# Shaping a minibinder against a MORN repeat protein

The target is a MORN repeat protein from Pseudomonadota, possibly a single domain of it: MKQNGIITNSETTTYYKNGKIHREDGPAIEWINGNKHWLLSDRLHRTDGPAIDLVETELGTVKKWSINGKYHREDGPAVEFGNGYKEWWIDGEQITEEEFNQIQESKQA

The starting design is a helical minibinder of 89 residues: MRRFRDRPYSREELVRRYREVLAEVRALLRSGGELASIRERLEELSYLLERIAESDEEAYREVLVEFDIADPETLLRAVEAADAERRRR

Computed backbone of the complex, before any changes:
């Protein structure tokens, strides 16, 4: 009963492994408009870029960085909206920009 | 004993309502709708996602493909911030 493979409809292409949304070498959900999600076993996950990479939404671009289902980014804000809204997250915990900058400064010292 | 007889929600009813609310959110975002209306719809969307996830893993996975932004709570915070910025101008 576990689904493997690729399901395509008029709006999306979705990759499955063992009944879960999963793809190791690219986005696991691709919308026809170019929006993309990276997932491993139903968990948002990407190490070399945003795991949610949306080029066209009602709010402009949206980028979200996630590791194993938890928002996380060490070199910038883990959530970026095209209108300038940003959030900083480390290992699933939201922190302020000031806290993030203090952490980065301690790494430089 | 009979507290739940007035609100029985099937899997189909939850998914249908989710799709209705999602469509309303998209319309409000496109039109620049009132923050209060957007907040109400996103809170309902979050509630519906949680109920769907509790009831049926496959149904949850199905509706996740339909909402590319992925997370109503982050979207609400972004909309609230944009509204606050607009009021300062």
């Amino acid at each position: 009963m576990k689904q493997n493979g690729i399901i395509t409809n008029s709006e999306t292409t979705t990759y499955y492994k063992n009944g879960k949304i999963h793809r190791e070498d690219g986005p696991a959900i691709e919308w026809i408009n170019g929006n993309k999600h990276w997932l491993l076993s139903d968990r948002l996950h990407r190490t070399d870029g945003p795991a949610i990479d949306l080029v066209e939404t009602e709010l402009g671009t949206v980028k979200k960085w996630s590791i194993n289902g938890k928002y996380h980014r060490e070199d910038g804000p883990a959530v970026e909206f095209g209108n300038g809204y940003k959030e900083w997250w480390i290992d699933g915990e939201q922190i302020t920009e000031e806290e993030f900058n203090q952490i980065q400064e301690s790494k430089q010292a | 004993m009979r507290r739940f007889r007035d609100r029985p929600y099937s899997r189909e009813e939850l998914v249908r309502r989710y799709r209705e609310v999602l469509a309303e959110v998209r319309a409000l975002l496109r039109s620049g709708g009132e923050l209060a209306s957007i907040r109400e719809r996103l809170e309902e969307l979050s509630y519906l996602l949680e109920r769907i996830a509790e009831s049926d893993e496959e149904a949850y996975r199905e509706v996740l493909v339909e909402f590319d932004i992925a997370d109503p709570e982050t979207l609400l915070r972004a909309v609230e911030a944009a509204d606050a910025e607009r009021r300062r101008r």

The site spreads across the target's strands and the loops that join them. The strands offer aromatic and aliphatic side chains, including Y16, W31, L54, F81 and Y85, alongside the charged K64 and E87. The loops add I21, L59 and Y71, and the charges of K20, D42 and E58. The binder meets this surface with helices 2, 4 and 5 and with the loop between helices 4 and 5.

All structures and outcomes here are computed, so they reflect how a model sees the interface and not what an experiment has measured. Each round makes one edit to the template, meaning the best design so far, and is judged against it. The starting design is the first template.

## Helices 4 and 5 and their connecting loop

What happens when A78L puts a larger side chain in the binder's helix 5? The edit is predicted to be severely damaging. In the template, A78 nestles against the target's F81 and Y85, whereas with leucine the binder cannot be placed reliably at all. Leucine ordinarily suits aromatic neighbours, so the likely problem is space: an alanine methyl lets the helix lie close to the rings, and a longer, branched side chain may push it away. A78 stays.

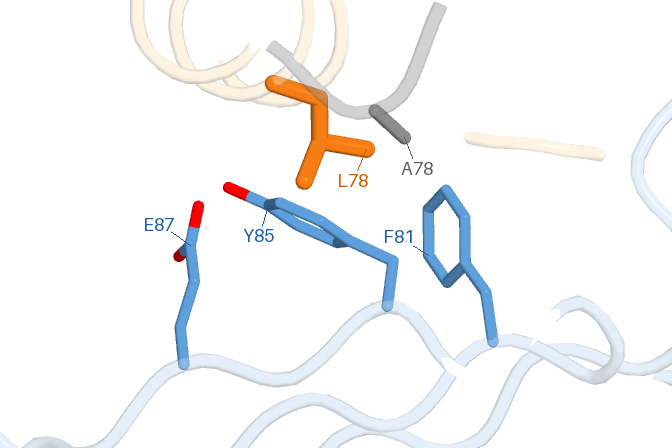
A78L is shown with the target's F81, Y85 and E87, with the old side chain in gray, the new one in orange and target residues in blue. Throughout, dashed lines are the polar contacts of just the one model drawn; some don't hold up in repeat predictions, and the text doesn't count them.

How does the binder respond to V65F, an aromatic ring on helix 4? This edit is predicted to be tolerated, with little change either way. Valine touches the target's T12 and has a backbone hydrogen bond with W31. Phenylalanine gives these up and reaches the target's hydrophobic I21, I29 and L39, while the binder's D68 gains contact with L54.

The binder's E57 also stops crowding the similarly charged target D42, but the binder's R61 loses its hold on the target's G19 and K20. Gains and losses appear to cancel, and the template keeps valine.

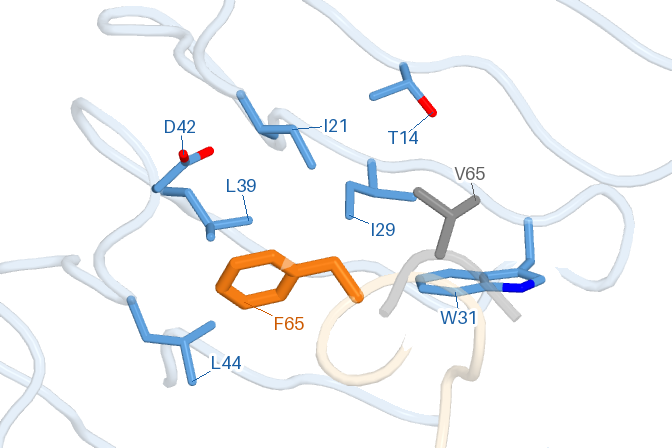
V65F is shown among target residues including I21, I29, W31 and L39.

What does D68T do in the loop after helix 4? It is expected to reduce affinity. The binder's D68 rests on the target's W31, hydrogen bonds to N35 and makes a backbone hydrogen bond with H37. Threonine keeps only the W31 contact, and the binder's T74 also slips off the target's K64. Aspartate's carboxylate probably helps fix this loop in a way that a branched, neutral side chain cannot, so D68 is retained.

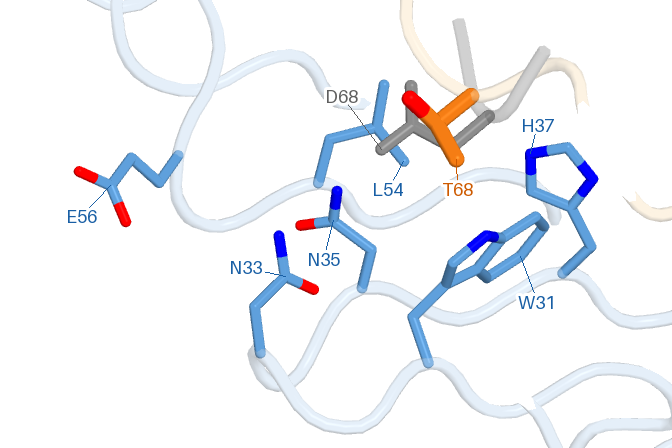
D68T is shown near the target's W31, N35, H37 and L54.

Does R77I, which replaces a charge on helix 5 with a hydrophobic group, change the picture? The modelled interface deteriorates sharply. The binder's R77 forms a salt bridge with the target's E87, and with isoleucine no dependable bound arrangement emerges. Isoleucine has neither the reach nor the charge to pair with glutamate, which suggests that this bridge helps position the helix. The edit is dropped.

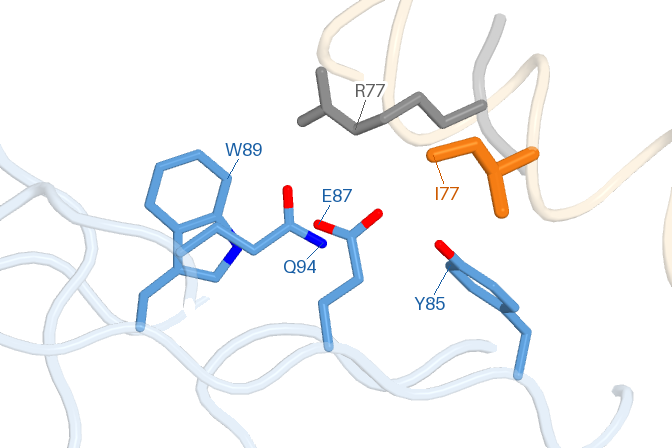
R77I is shown beside the target's Y85, E87 and W89.

What comes of D71E, which lengthens an acidic side chain in the binder's loop? It is predicted to diminish binding. Aspartate hydrogen bonds to the target's Y71. Glutamate keeps that bond, leans against the same tyrosine and adds a salt bridge to the target's K64.

Farther away, however, the binder's L29 leaves the target's L59, and the binder's V65 leaves T12. The local contacts do not explain the decline, though the distant losses may mean that the longer side chain shifts the whole binder. D71 remains.

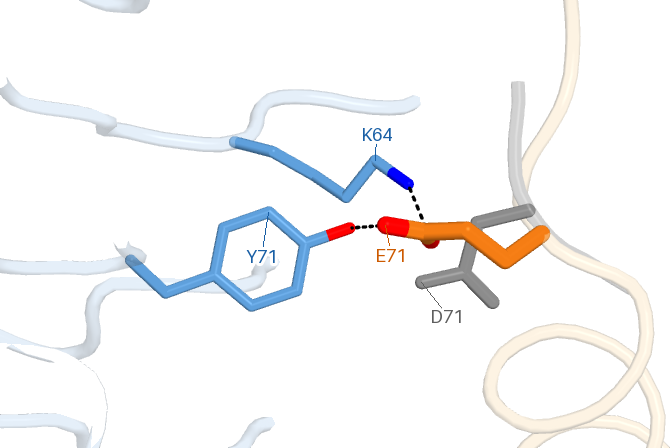
D71E is shown with the target's K64 and Y71.

How does R77Q, a polar but neutral replacement on helix 5, compare with the template? A large drop in affinity is expected. The salt bridge from the binder's R77 to the target's E87 is gone, and the model again finds no convincing way to seat the binder. Glutamine can donate hydrogen bonds, so polarity alone seems insufficient here. Arginine is kept.

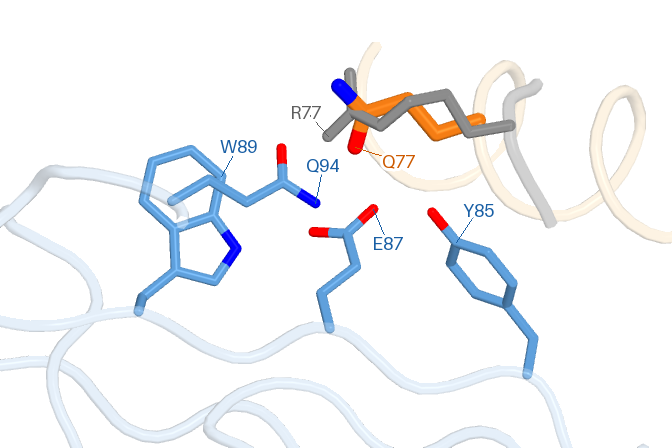
R77Q is shown next to the target's Y85, E87 and W89.

## Helices 2 and 5

What is the effect of L29K on the binder's helix 2? It is predicted to be highly damaging. L29 lies against the target's E58 and L59, while the lysine variant has no trustworthy placement. A positive charge might seem a natural partner for that glutamate, but the result suggests that leucine's nonpolar fit matters more, whether against the target's loop or within the binder's own fold. Leucine stays in the template.

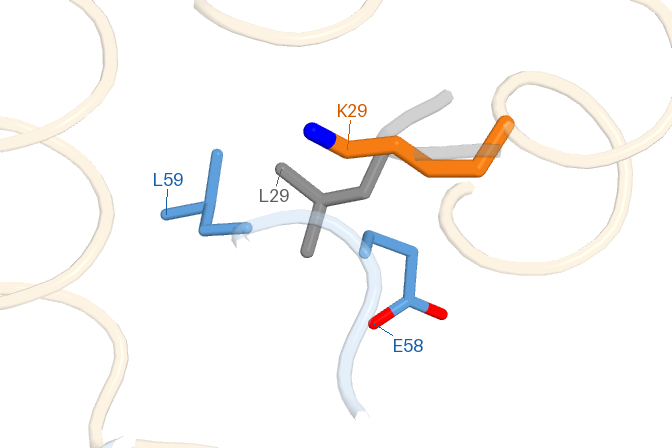
L29K is shown facing the target's E58 and L59.

Where does R77L, another edit on helix 5, leave the design? Binding is predicted to diminish greatly. Leucine settles against the target's Y85 in place of the salt bridge to E87. The binder's A78 gains a backbone hydrogen bond with the target's N83, and the binder's V79 moves onto L59.

Meanwhile, the binder's R26, L29 and R61 lose close contact with the target's E58, L59 and K20, respectively. The new hydrophobic contacts apparently cannot make up for the missing charge pair, and the edit is set aside.

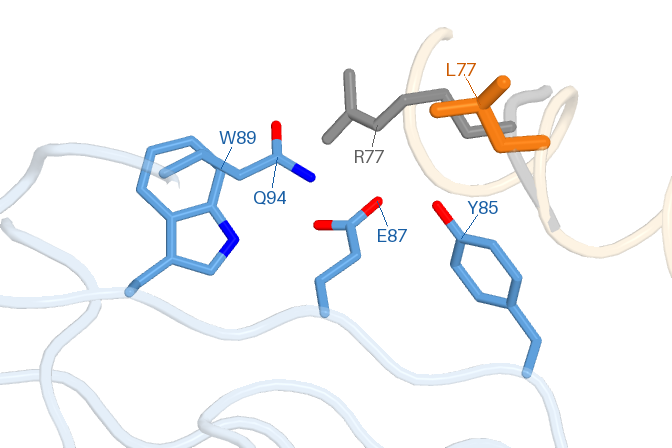
R77L is shown with the target's Y85, E87 and W89.

What follows when R30D reverses a charge on helix 2? The modelled interface deteriorates. The binder's R30 lies along the target's E58 and forms a salt bridge with it. Aspartate instead puts a negative charge close to that glutamate. An attraction becomes a probable repulsion, and the template keeps R30.

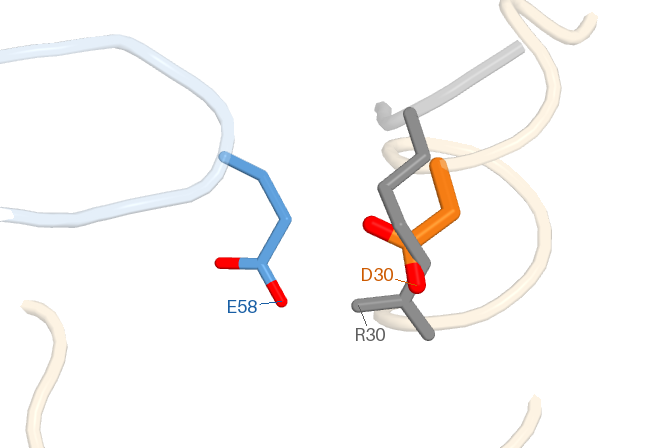
R30D is shown opposite the target's E58.

And how does R30L, with no charge at that position, fare? It is expected to reduce affinity severely. Leucine only grazes the target's E58, so the salt bridge is lost. The binder's R61 and V65 also part from the target's K20 and T12, and the binder's D68 loses its backbone bond with H37.

Both replacements of R30 point to the value of a positive charge here. Repulsion cannot be the whole story, since neutral leucine does worse than aspartate, perhaps because of those wider losses. R30 is again retained.

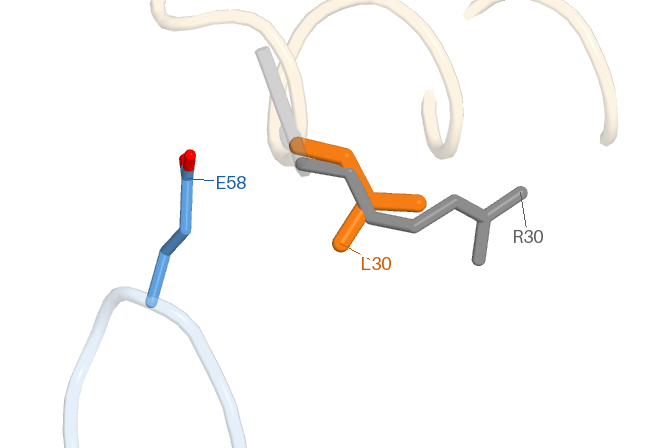
R30L is shown near the target's E58, with the old binder laid onto the new pose.

What does trimming helix 5 with V79A bring? The edit is predicted to be very damaging. The binder's V79 only brushes the target's L59, and alanine makes no lasting contact. Elsewhere, the binder's L64 meets the target's I21, while the binder's D68 loses its backbone bond with H37. These small changes hardly account for so large an effect, although valine may help support the binder's own helices. V79 stays.

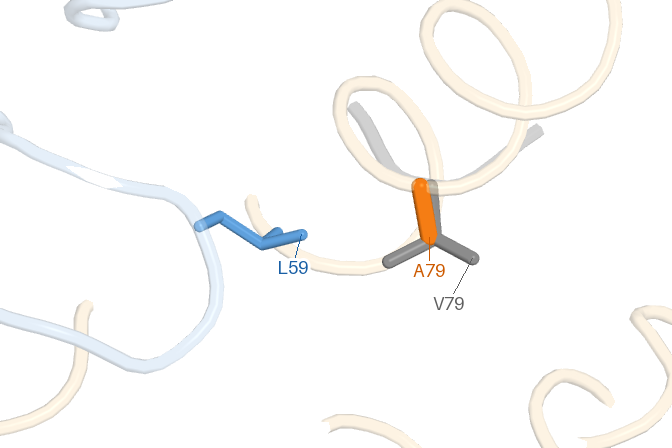
V79A is shown with the target's L59.

## Across helices 4 and 5 and the loop

How does R61K, which exchanges one positive side chain for another on helix 4, turn out? It is predicted to diminish binding. The binder's R61 spreads over the target's Y16, K20, I21 and D42, hydrogen bonds to the backbone of G19 and forms a salt bridge with D42.

Lysine preserves the G19 and D42 interactions but no longer covers Y16, K20 or I21. The binder's V65 also leaves the target's T12, and the binder's D68 loses its backbone bond with H37. Arginine's broad, flat tip probably contributes shape as well as charge, and it is kept.

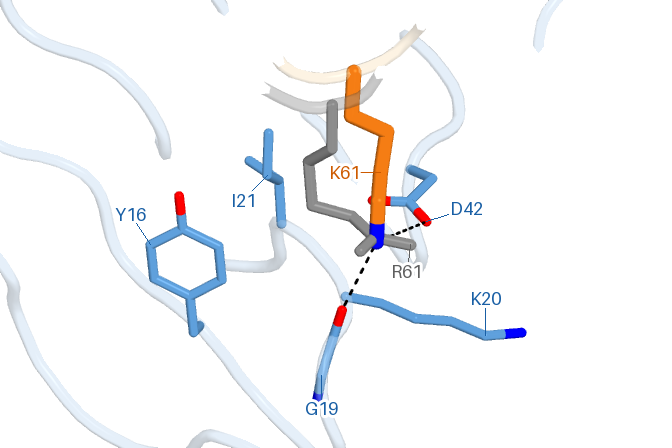
R61K is shown among the target's Y16, G19, K20, I21 and D42.

What about R77S, a small polar side chain on helix 5? The modelled interface deteriorates markedly. Serine touches the target's Y85 but does not replace the salt bridge to E87. The binder's V65 loses the target's T12, and the backbone bond between the binder's D68 and the target's H37 disappears. Isoleucine, glutamine, leucine and serine differ in size and polarity, yet all fare badly, so the missing positive charge is the simplest explanation. R77 remains.

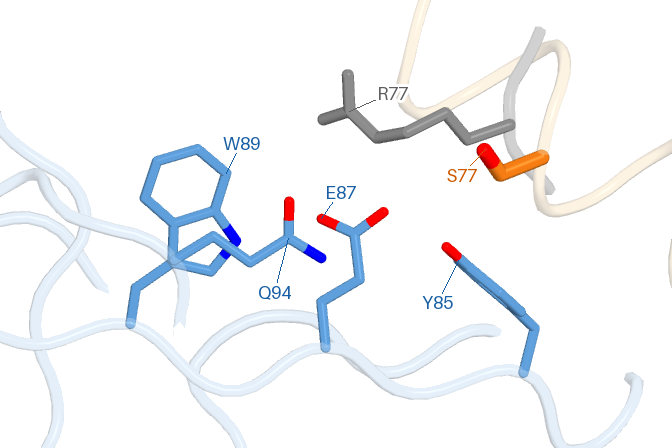
R77S is shown alongside the target's Y85, E87 and W89.

What happens when L75D swaps a hydrophobic side chain on helix 5 for an acidic one? The edit is predicted to boost binding. Leucine contacts only the target's L59. Aspartate keeps that contact, adds F81 and forms a salt bridge with the target's K64.

Nearby, the binder's T74 now hydrogen bonds to K64 instead of simply resting against it, and also meets the target's Y71. The binder's V79 closes in on L59. Pairing the lysine with an acid appears to tighten this whole patch, and L75D is carried into the template.

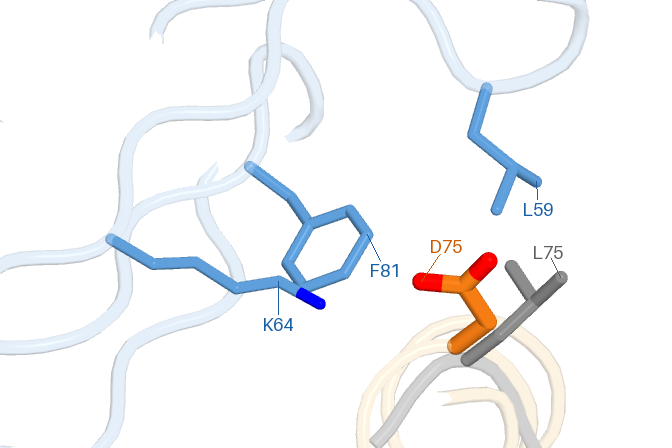
L75D is shown with the target's L59, K64 and F81.

How does F67S, which removes an aromatic ring from the binder's loop, affect this template? It is predicted to be advantageous. Phenylalanine and serine both make only glancing contact with the target's W31 and H37, so the contacts do not explain the gain. A small polar residue may simply suit the loop's shape or its exposure to water. F67S joins L75D in the template.

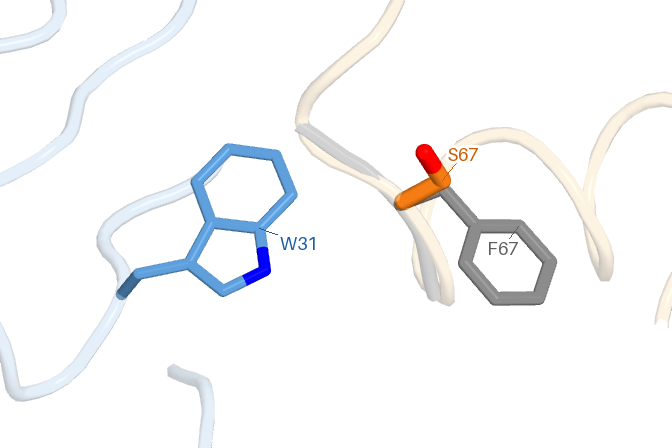
F67S is shown near the target's W31.

What does shortening an acid on the binder's helix 4 with E58D do? It is expected to leave affinity about the same. Neither glutamate nor aspartate at this binder position stays in touch with the target, and the charge is unchanged, which fits a neutral result. The template keeps glutamate.

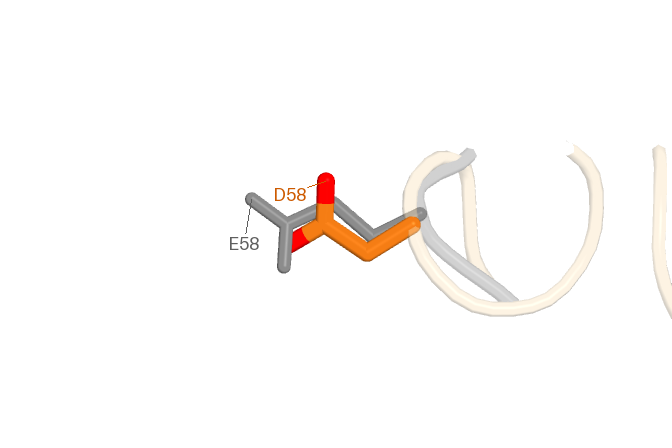
E58D is shown on the binder, with no target residue close enough to be drawn.

How does the design take A82Q, a longer polar side chain on helix 5? The edit is predicted to be tolerated, without a clear gain. Alanine and glutamine alike only skim the target's N83. This position at the rim seems to have room for the larger residue but gives it no firm partner, so alanine stays.

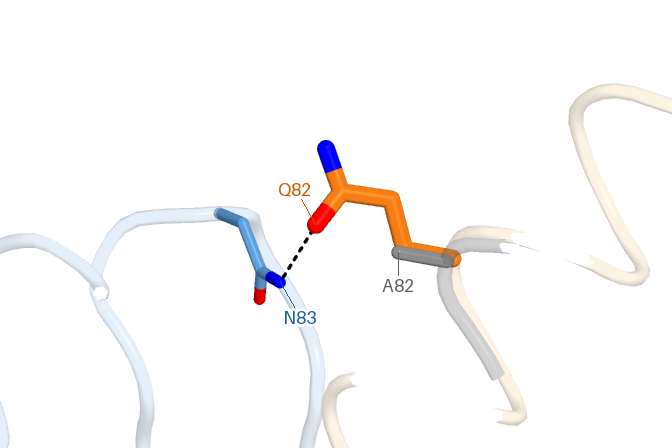
A82Q is shown beside the target's N83.

## What this target wants

The best design carries F67S and L75D. It is predicted to bind better than the starting design, and its interface is modelled with confidence.

Its sequence is: MRRFRDRPYSREELVRRYREVLAEVRALLRSGGELASIRERLEELSYLLERIAESDEEAYREVLVESDIADPETDLRAVEAADAERRRR

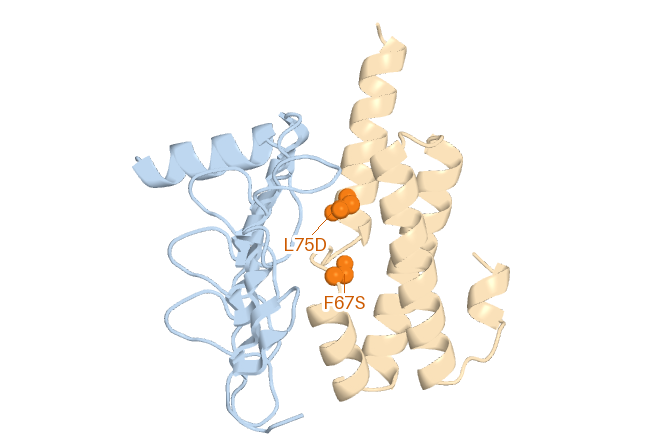
The whole final complex is shown with the target in pale blue, the binder in pale orange and the side chains that differ from the start as orange spheres.

The predictions favor matching charges across the site. The binder's R30, R61 and R77 pair with the target's E58, D42 and E87, respectively, and even lysine falls short of arginine at position 61. The target's K64 is well served by aspartate at binder position 75, supported by T74.

In the binder's loop, the predictions favor D68 beside the target's W31, N35 and H37, the short D71 against the target's Y71, and serine over phenylalanine at position 67. Nonpolar positions seem to need a close fit, with the binder's L29 and V79 near the target's L59 and the small A78 against F81 and Y85. Binder positions 58, 65 and 82 accept the replacements tried, without benefit.

The changes to avoid, according to these predictions, are removing the positive charge at binder position 30 or 77, putting lysine at 29, enlarging A78 and shrinking V79. A new local contact is not enough to justify an edit, because it can come with losses elsewhere along the interface.